A nanobody against a grass carp ribonuclease inhibitor-like protein

The target is ribonuclease inhibitor-like isoform X1 from the grass carp, Ctenopharyngodon idella, and the sequence used may be a single domain of it. The site lies mostly on loops and mixes aromatic and aliphatic side chains with polar and charged ones.

Target sequence: MRLEWCSLTGQCCEIVASVLQSSNSRLIELDMSYNNIWDSGVKLLSDGLMSPNCQLEILRLSGCKVANEGCIYLASALRSNPSHLRELELTCNLLGESGVKMFSDLLNDPNCSLNKLEYVEK

Starting nanobody: QVQLQESGGGLVQAGGSLRLSCAASGSISSDYYMGWYRQAPGKQREFVAISTGEDTAYAGSVKGRFTISRDNAKNTVYLQMNSLEPEDTAVYYCNVSNPYDEYWGQGTQVTVSA

Here is the predicted structure of the unmutated complex.
Amino acid sequence: MRLEWCSLTGQCCEIVASVLQSSNSRLIELDMSYNNIWDSGVKLLSDGLMSPNCQLEILRLSGCKVANEGCIYLASALRSNPSHLRELELTCNLLGESGVKMFSDLLNDPNCSLNKLEYVEK
Amino acid sequence: QVQLQESGGGLVQAGGSLRLSCAASGSISSDYYMGWYRQAPGKQREFVAISTGEDTAYAGSVKGRFTISRDNAKNTVYLQMNSLEPEDTAVYYCNVSNPYDEYWGQGTQVTVSA
């Protein structure tokens, strides 16, 4: 599902999270890049990622105004439900040093399926 | 209500420099992010740089060449563009936002000739 540059707000993240939680969910790839998601929207998306029904493998949130608290929400969700997400893109956000470390720790966790992480602008 | 006015665009040869300015009228609280986006003809609008006042982020294509800065006393954000390339040719838009509100400028044309 490609939703980049759609003028989506944090409220739309609640709807997207409900799609991820649906027992009929078949969503494998979600690109919400360049929407005003903020950390509050990331919190809502993280609720969807924690659902046992979530099958998402690829999440792109480039340029979504994600900062340190949003990283905490995402990392916590991936630790709680580590089996599906393989690729996470967070370039062009405001990740602090602690945010970067949390995701680096997940990449090294053998119980976590995450194996591709992009957060450096290049 | 916030209104944005960009200035500083123009025509420049490759390797040259330009400085864009964006002044915001009205009251701007400290929770606003100020930033720059651009759109080339036939392409999707893309992120360039953003400043929270304390922190900054850049698109990979401009990192090291462009510098965003703010003057909070003047409610103004700047984009210093060095080592310009023809691929930087676009309309550059100022953006001011928080979780509740977003404002865009009208855009300023930057044209980089070979």

All structures and binding outcomes here come from computation, not measurement. Numbering runs sequentially along each chain and follows no antibody scheme.

At the start, the nanobody's three binding loops (CDR1, CDR2 and CDR3) gather around target Asn36, Trp38, Lys65 and Leu94, while its framework meets target Trp5, Tyr34 and Cys92. Each variant makes replacements in the best nanobody so far, called the parent, and is compared with it.

What happens on changing Tyr33 to Asp? This CDR1 tyrosine rests against target Trp38, Lys65 and Leu94. The modelled interaction gets much weaker, and no reliable binding arrangement emerges. Aspartate could in principle attract the lysine, but it probably cannot replace a ring that spans these side chains.

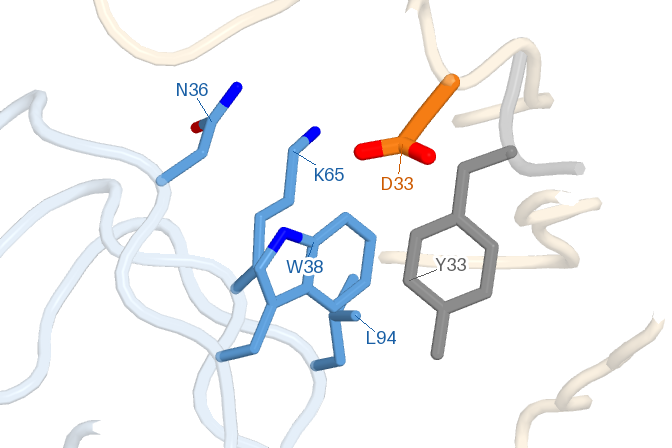
Tyr33 to Asp, with the old side chain gray, the new one orange, and target Asn36, Trp38, Lys65 and Leu94 blue. In every panel, a dashed line is a polar contact in that particular model; some don't hold up in repeat predictions, and the text doesn't count them.

How does the nanobody fare with Ile50 to Gly, Tyr58 to His, Ser97 to Ile and Pro99 to Leu? In CDR2, Ile50 leans on target Lys65 and Tyr58 grazes Cys92 and Glu121. In CDR3, Ser97 hydrogen-bonds to target Lys65 and Pro99 lies against Trp38. The variant underperforms badly in silico and cannot be placed with confidence. Removing side chains that hold the lysine is one plausible cause.

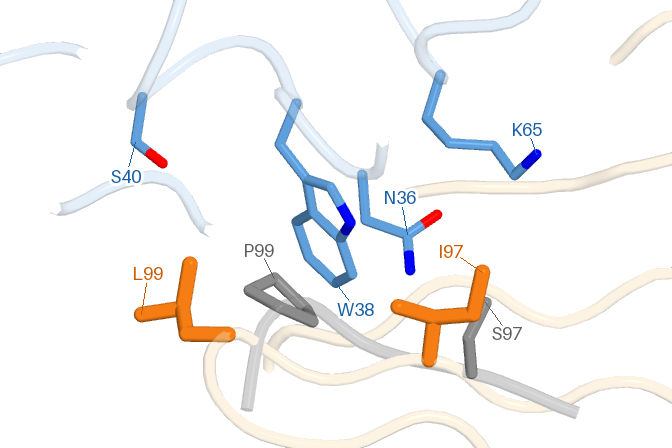
Ser97 to Ile and Pro99 to Leu, with target Asn36, Trp38, Ser40 and Lys65.

What about Ser97 to Arg alone, at the serine that hydrogen-bonds to target Lys65? This is computed to be highly unfavorable. The new contacts are uncertain, but a long, positive side chain may crowd and repel the lysine.

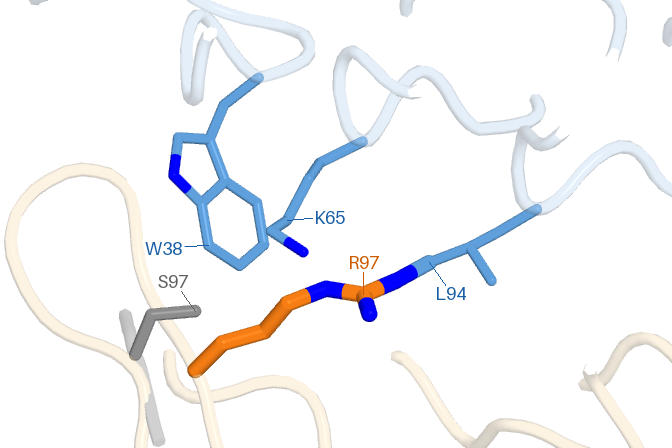
Ser97 to Arg, with target Trp38, Lys65 and Leu94.

And Ser97 to Asn, which swaps that same hydroxyl for an amide? The modelled interaction again becomes far weaker, with no dependable fit. Asparagine can also form hydrogen bonds, so serine's small size or exact geometry seems to matter.

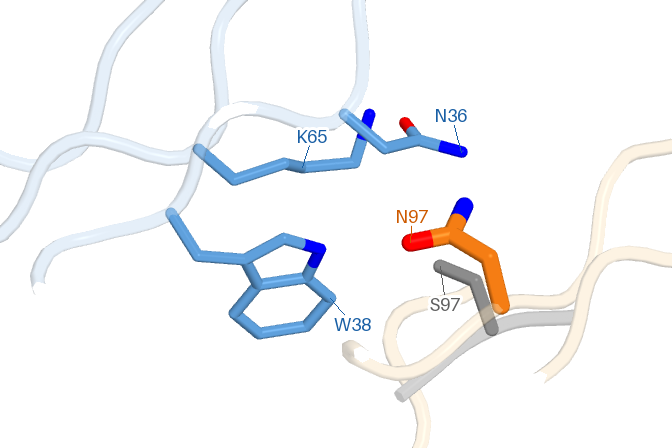
Ser97 to Asn, with target Asn36, Trp38 and Lys65.

What follows from Pro99 to Ser, where the proline lies against target Trp38? The variant strongly underperforms in silico, and its placement is uncertain. Proline stiffens a loop and sits well on aromatic rings, and serine probably gives up both benefits.

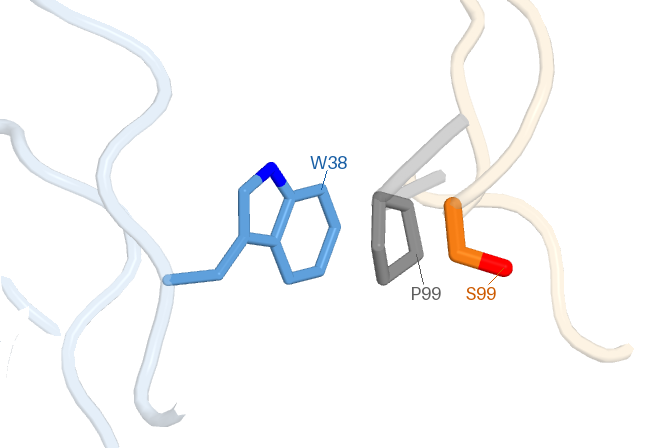
Pro99 to Ser, laid onto the parent's pose beside target Trp38.

What comes of combining Tyr33 to Phe, Ile50 to Tyr, Thr56 to Ser and Pro99 to Tyr? Tyr33 contacts target Trp38, Lys65 and Leu94, with Ile50 also on the lysine, Pro99 on the tryptophan and Thr56 just reaching the leucine. The set is computed to be very unfavorable and yields no trustworthy complex. The added rings may be too bulky, though no single replacement can be blamed.

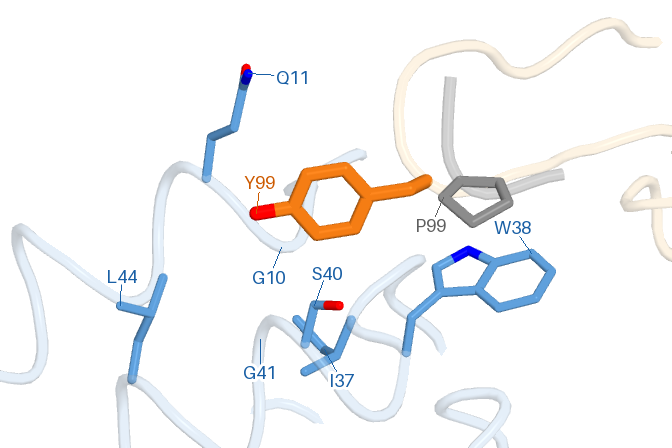
Pro99 to Tyr, with target residues including Gln11, Ile37, Trp38 and Ser40.

How do Thr56 to Leu, Tyr58 to Asp, Ser97 to Asp and Asn98 to Leu work together? Ser97 bonds to target Lys65, while Thr56 skims target Leu94, Tyr58 skims Cys92 and Glu121, and Asn98 skims Trp38. The modelled interaction weakens sharply, leaving the contacts unresolved. Losing Ser97 could be enough, even with an acid in its place.

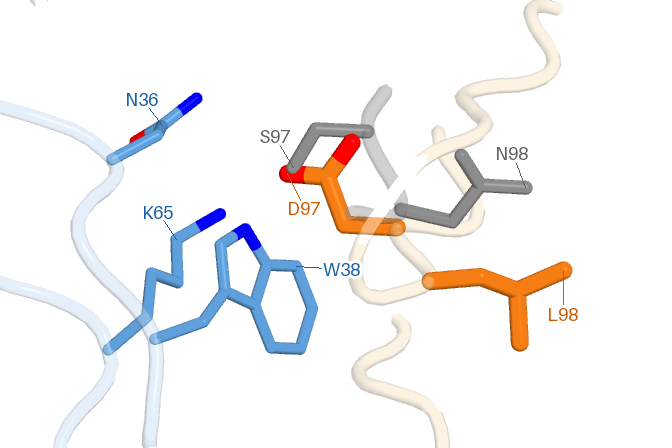
Ser97 to Asp and Asn98 to Leu, with target Asn36, Trp38 and Lys65.

What is the effect of Asn95 to Tyr? This CDR3 asparagine makes only faint contact with target Lys65. In silico the variant underperforms by a wide margin and finds no clear orientation. There may be too little room for a ring beside the lysine.

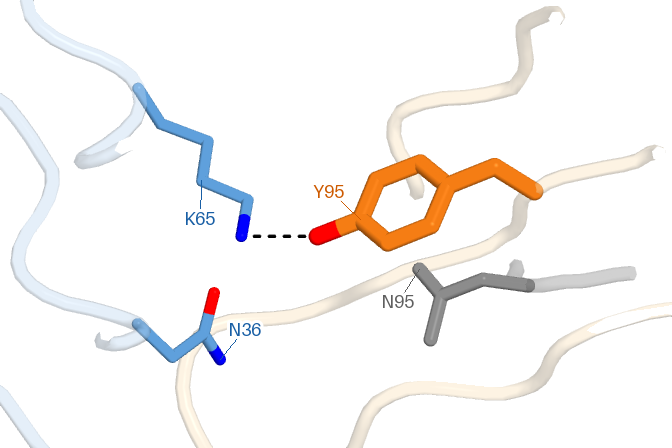
Asn95 to Tyr, with target Asn36 and Lys65.

What do Asp55 to Phe and Ala57 to Val do in CDR2? Both original residues brush target Leu94, and Ala57 also brushes Asn93. The pair is computed to be strongly unfavorable. With no reliable structure, contacts cannot explain why these nonpolar additions fare poorly near a leucine.

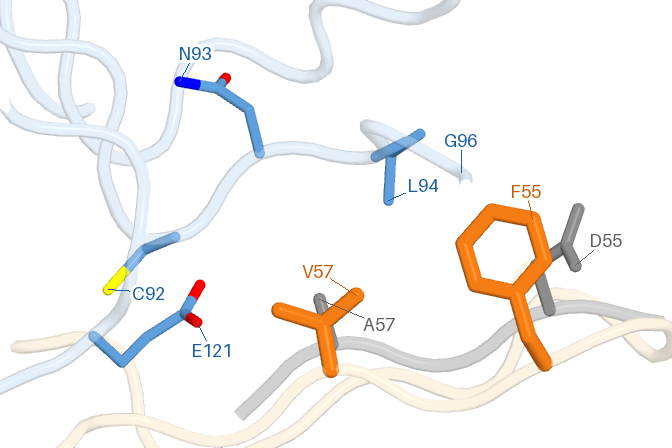
Asp55 to Phe and Ala57 to Val, with target Cys92, Asn93, Leu94, Gly96 and Glu121.

What of Tyr33 to Lys, Ala57 to Val, Asn95 to Lys and Asn98 to Leu? Tyr33 rests on target Trp38, Lys65 and Leu94, and the other three lightly touch that patch or neighboring Asn93. The modelled interaction is much weaker, without a settled arrangement. Loss of the ring and positive charge near the target's lysine are both plausible causes.

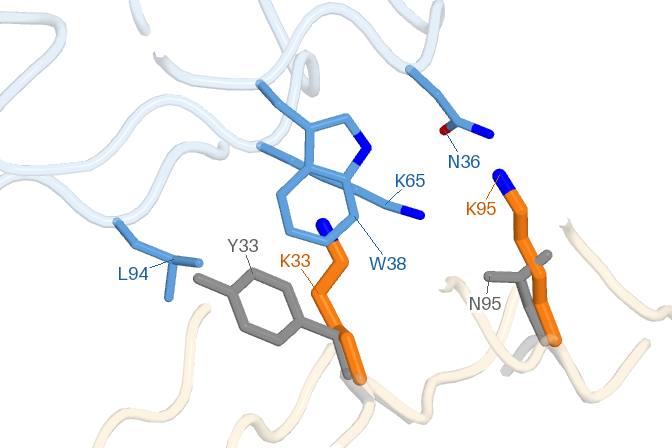
Tyr33 to Lys and Asn95 to Lys, laid onto the parent's pose with target Asn36, Trp38, Lys65 and Leu94.

How does CDR2 respond to Thr52 to Val and Asp55 to Leu? Thr52 sits against target Leu94, which Asp55 only grazes. The variant underperforms in silico, by less than the earlier ones, and its position is also uncertain. These polar side chains may help shape the loop, but the contacts offer no explanation.

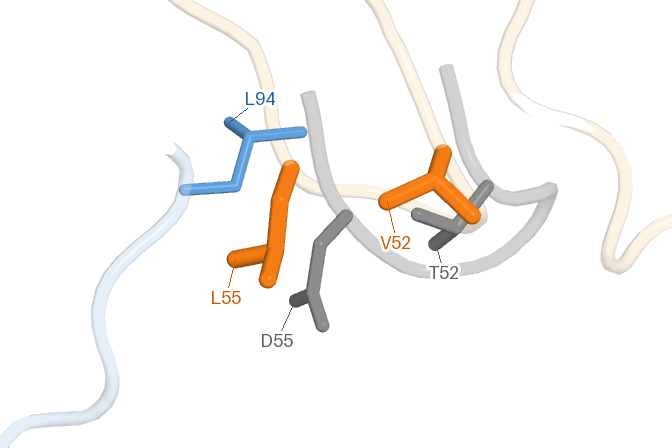
Thr52 to Val and Asp55 to Leu, with target Leu94.

What happens with Ala57 to Arg, where the alanine hardly reaches target Asn93 and Leu94? The modelled interaction gets much stronger, and this variant becomes the parent. Arg57 lies along target Leu94 and hydrogen-bonds to the backbone of target Leu95, while binder Tyr33 loses its contact with Lys65. The gain probably comes from reaching surface that alanine leaves unused.

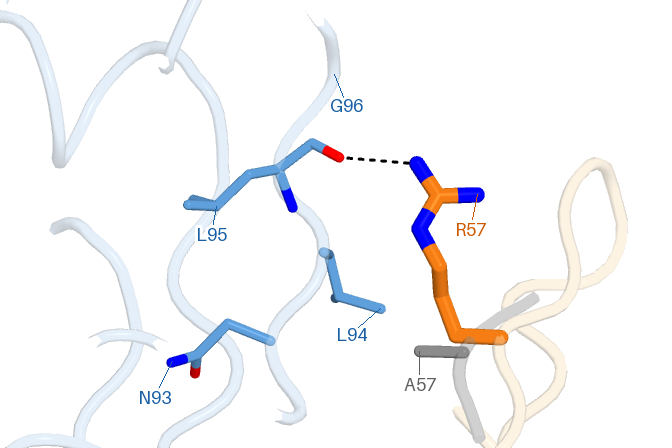
Ala57 to Arg, with target Asn93, Leu94, Leu95 and Gly96.

How does this parent take Tyr33 to Phe and Asn95 to Val? Here Tyr33 touches target Trp38 and Leu94, and Asn95 now hydrogen-bonds to target Lys65. The combination is computed to be very unfavorable, with no convincing fit. Valine cannot make that bond and phenylalanine lacks tyrosine's hydroxyl, so either loss could matter.

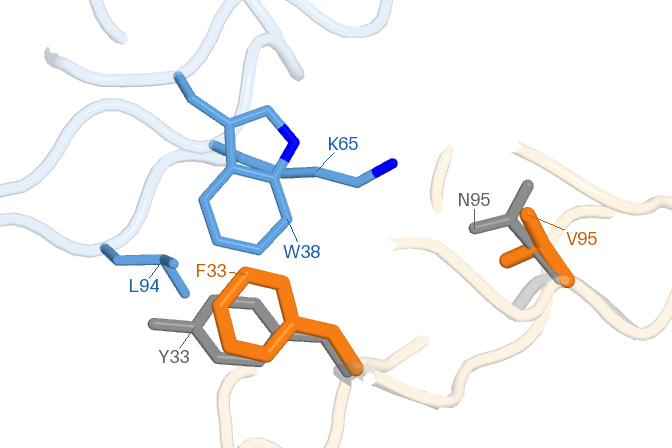
Tyr33 to Phe and Asn95 to Val, laid onto the parent's pose with target Trp38, Lys65 and Leu94.

What results from Tyr33 to Ile, Ile50 to Thr, Thr52 to Asp and Asn98 to Leu? The first three together cover target Trp38, Lys65 and Leu94, and the backbone of Asn98 hydrogen-bonds to target Asn36 and Trp38. The variant underperforms heavily in silico, and its contacts cannot be assigned. Smaller or more polar side chains at the first three positions may erode the packing.

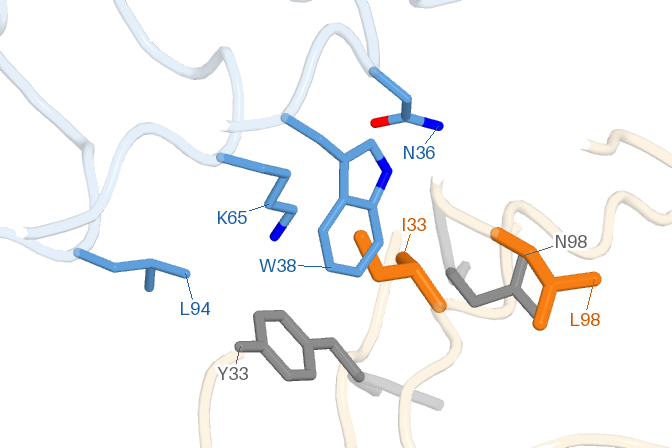
Tyr33 to Ile and Asn98 to Leu, with target Asn36, Trp38, Lys65 and Leu94.

What about Arg57 to Tyr with Asn95 to Glu? Arg57 engages target Leu94 and the Leu95 backbone, and binder Asn95 hydrogen-bonds to target Lys65. The pair is computed to be favorable, and both replacements pass into the new parent. Tyr57 keeps the Leu94 contact without the backbone bond, binder Thr52 no longer rests on that leucine, and Glu95 forms a salt bridge with Lys65. The charge pairing is an appealing explanation, although neither replacement is tested alone.

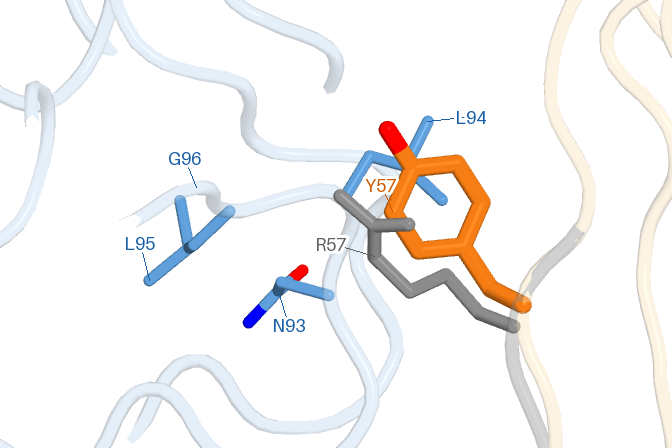
Arg57 to Tyr, with target Asn93, Leu94, Leu95 and Gly96.

What do Asp31 to Asn, Tyr33 to Trp, Tyr57 to Leu and Glu102 to Asp do together? Asp31 in CDR1 has no steady target contact, Tyr33 touches target Trp38 and Leu94, and Tyr57 touches Leu94. Glu102 in CDR3 lies against target Asn36 and forms a salt bridge with Lys65. The variant outperforms the parent in silico, and all four replacements are carried forward.

Trp33 reaches target Lys65 as well as Trp38 and Leu94, and Leu57 fits against target Cys92, Asn93, Leu94 and Glu121. The shorter Asp102 stays on Asn36 but gives up its salt bridge, and Asn31 still has no steady partner. Broader packing at positions 33 and 57 may outweigh the lost bridge, but the contributions cannot be separated.

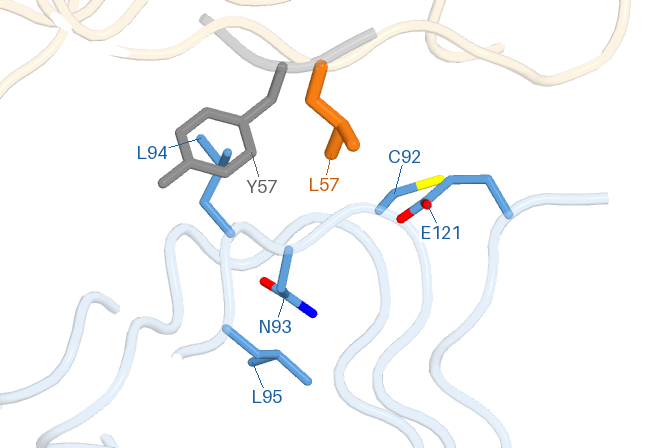
Tyr57 to Leu, with target Cys92, Asn93, Leu94, Leu95 and Glu121.

How does Leu57 to Ile compare, given that the leucine touches target Cys92, Asn93, Leu94 and Glu121? The modelled interaction is essentially unchanged, so the parent keeps leucine. Ile57 retains all of these but Glu121. Binder Asp55 gains contact with target Leu94, and binder Glu95 and Asp102 gain hydrogen bonds to target Asn36. Meanwhile, binder Trp33 leaves Leu94, Ile50 leaves Lys65, and the Asn98 backbone loses its bond to Asn36. The gains and losses appear to cancel.

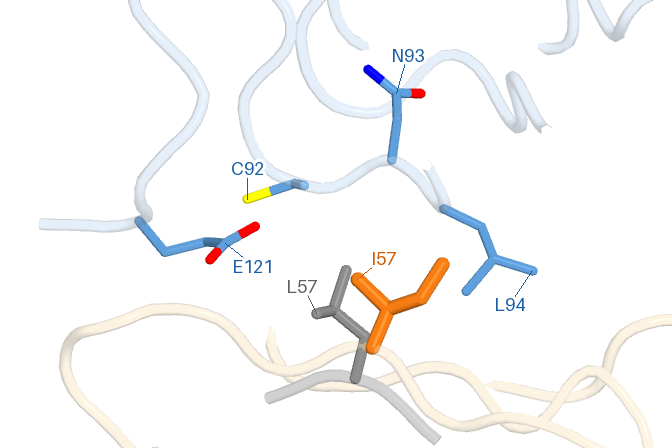
Leu57 to Ile, with target Cys92, Asn93, Leu94 and Glu121.

What does Leu57 to Pro do at that same patch? The modelled interaction becomes far weaker. Pro57 touches only target Leu94, and although binder Asp55 also settles against that leucine, the backbone of binder Asp101 loses its hydrogen bond to target Asn36. Proline probably lacks the reach, and its constrained backbone may distort CDR2.

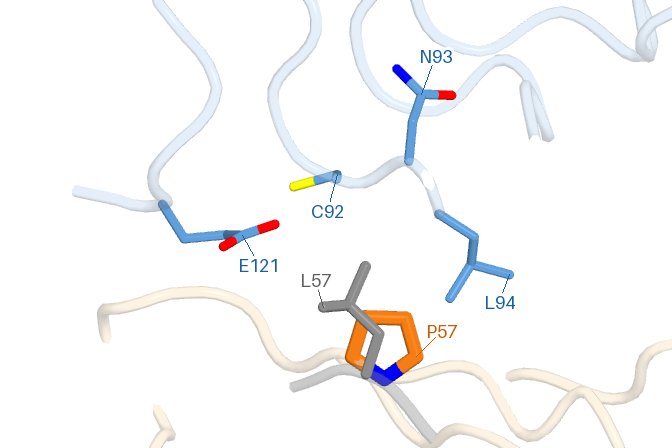
Leu57 to Pro, with target Cys92, Asn93, Leu94 and Glu121.

The best design overall differs from the start by Asp31 to Asn, Tyr33 to Trp, Ala57 to Leu, Asn95 to Glu and Glu102 to Asp. It far outperforms the starting nanobody in silico, and its interface is predicted with confidence.

Final nanobody: QVQLQESGGGLVQAGGSLRLSCAASGSISSNYWMGWYRQAPGKQREFVAISTGEDTLYAGSVKGRFTISRDNAKNTVYLQMNSLEPEDTAVYYCEVSNPYDDYWGQGTQVTVSA

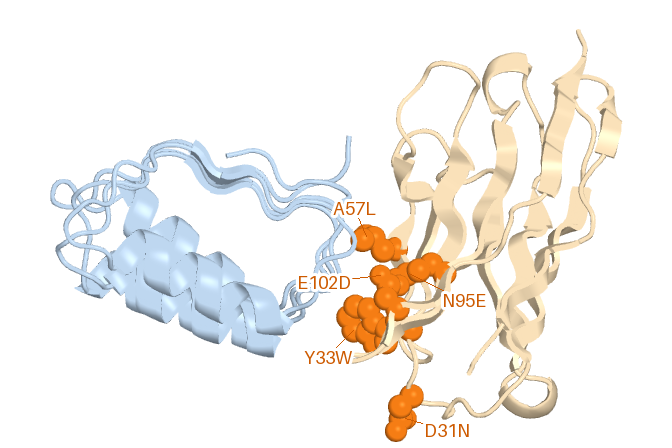
The whole final complex, with the target pale blue, the nanobody pale orange and the side chains that differ from the start as orange spheres.

Against this target, the predictions favor a binder that surrounds target Lys65 with both packing and polar partners: a large aromatic residue at position 33 (Trp or Tyr), Ile at 50, Glu at 95 for a salt bridge and a small Ser at 97 for a hydrogen bond. They also favor a side chain at position 57 that reaches the loop around target Leu94. Leu and Ile serve about equally there, and Arg is a large computed gain over Ala.

The rest of the predicted interface relies on binder Pro99 against target Trp38, and on Asp102 and the backbones of Asn98 and Asp101 at target Asn36. In the framework, which is never varied, Tyr37, Arg45 and Trp104 rest on target Trp5, and Phe47 covers target Tyr34 and Cys92.

The clearest things to avoid are those computed to be unfavorable on their own: Asp at binder position 33, Pro at 57, Tyr at 95, Arg or Asn at 97 and Ser at 99. Nonpolar replacements at 52, 55 and 98 also deserve caution, though the predictions disfavor them only in combinations.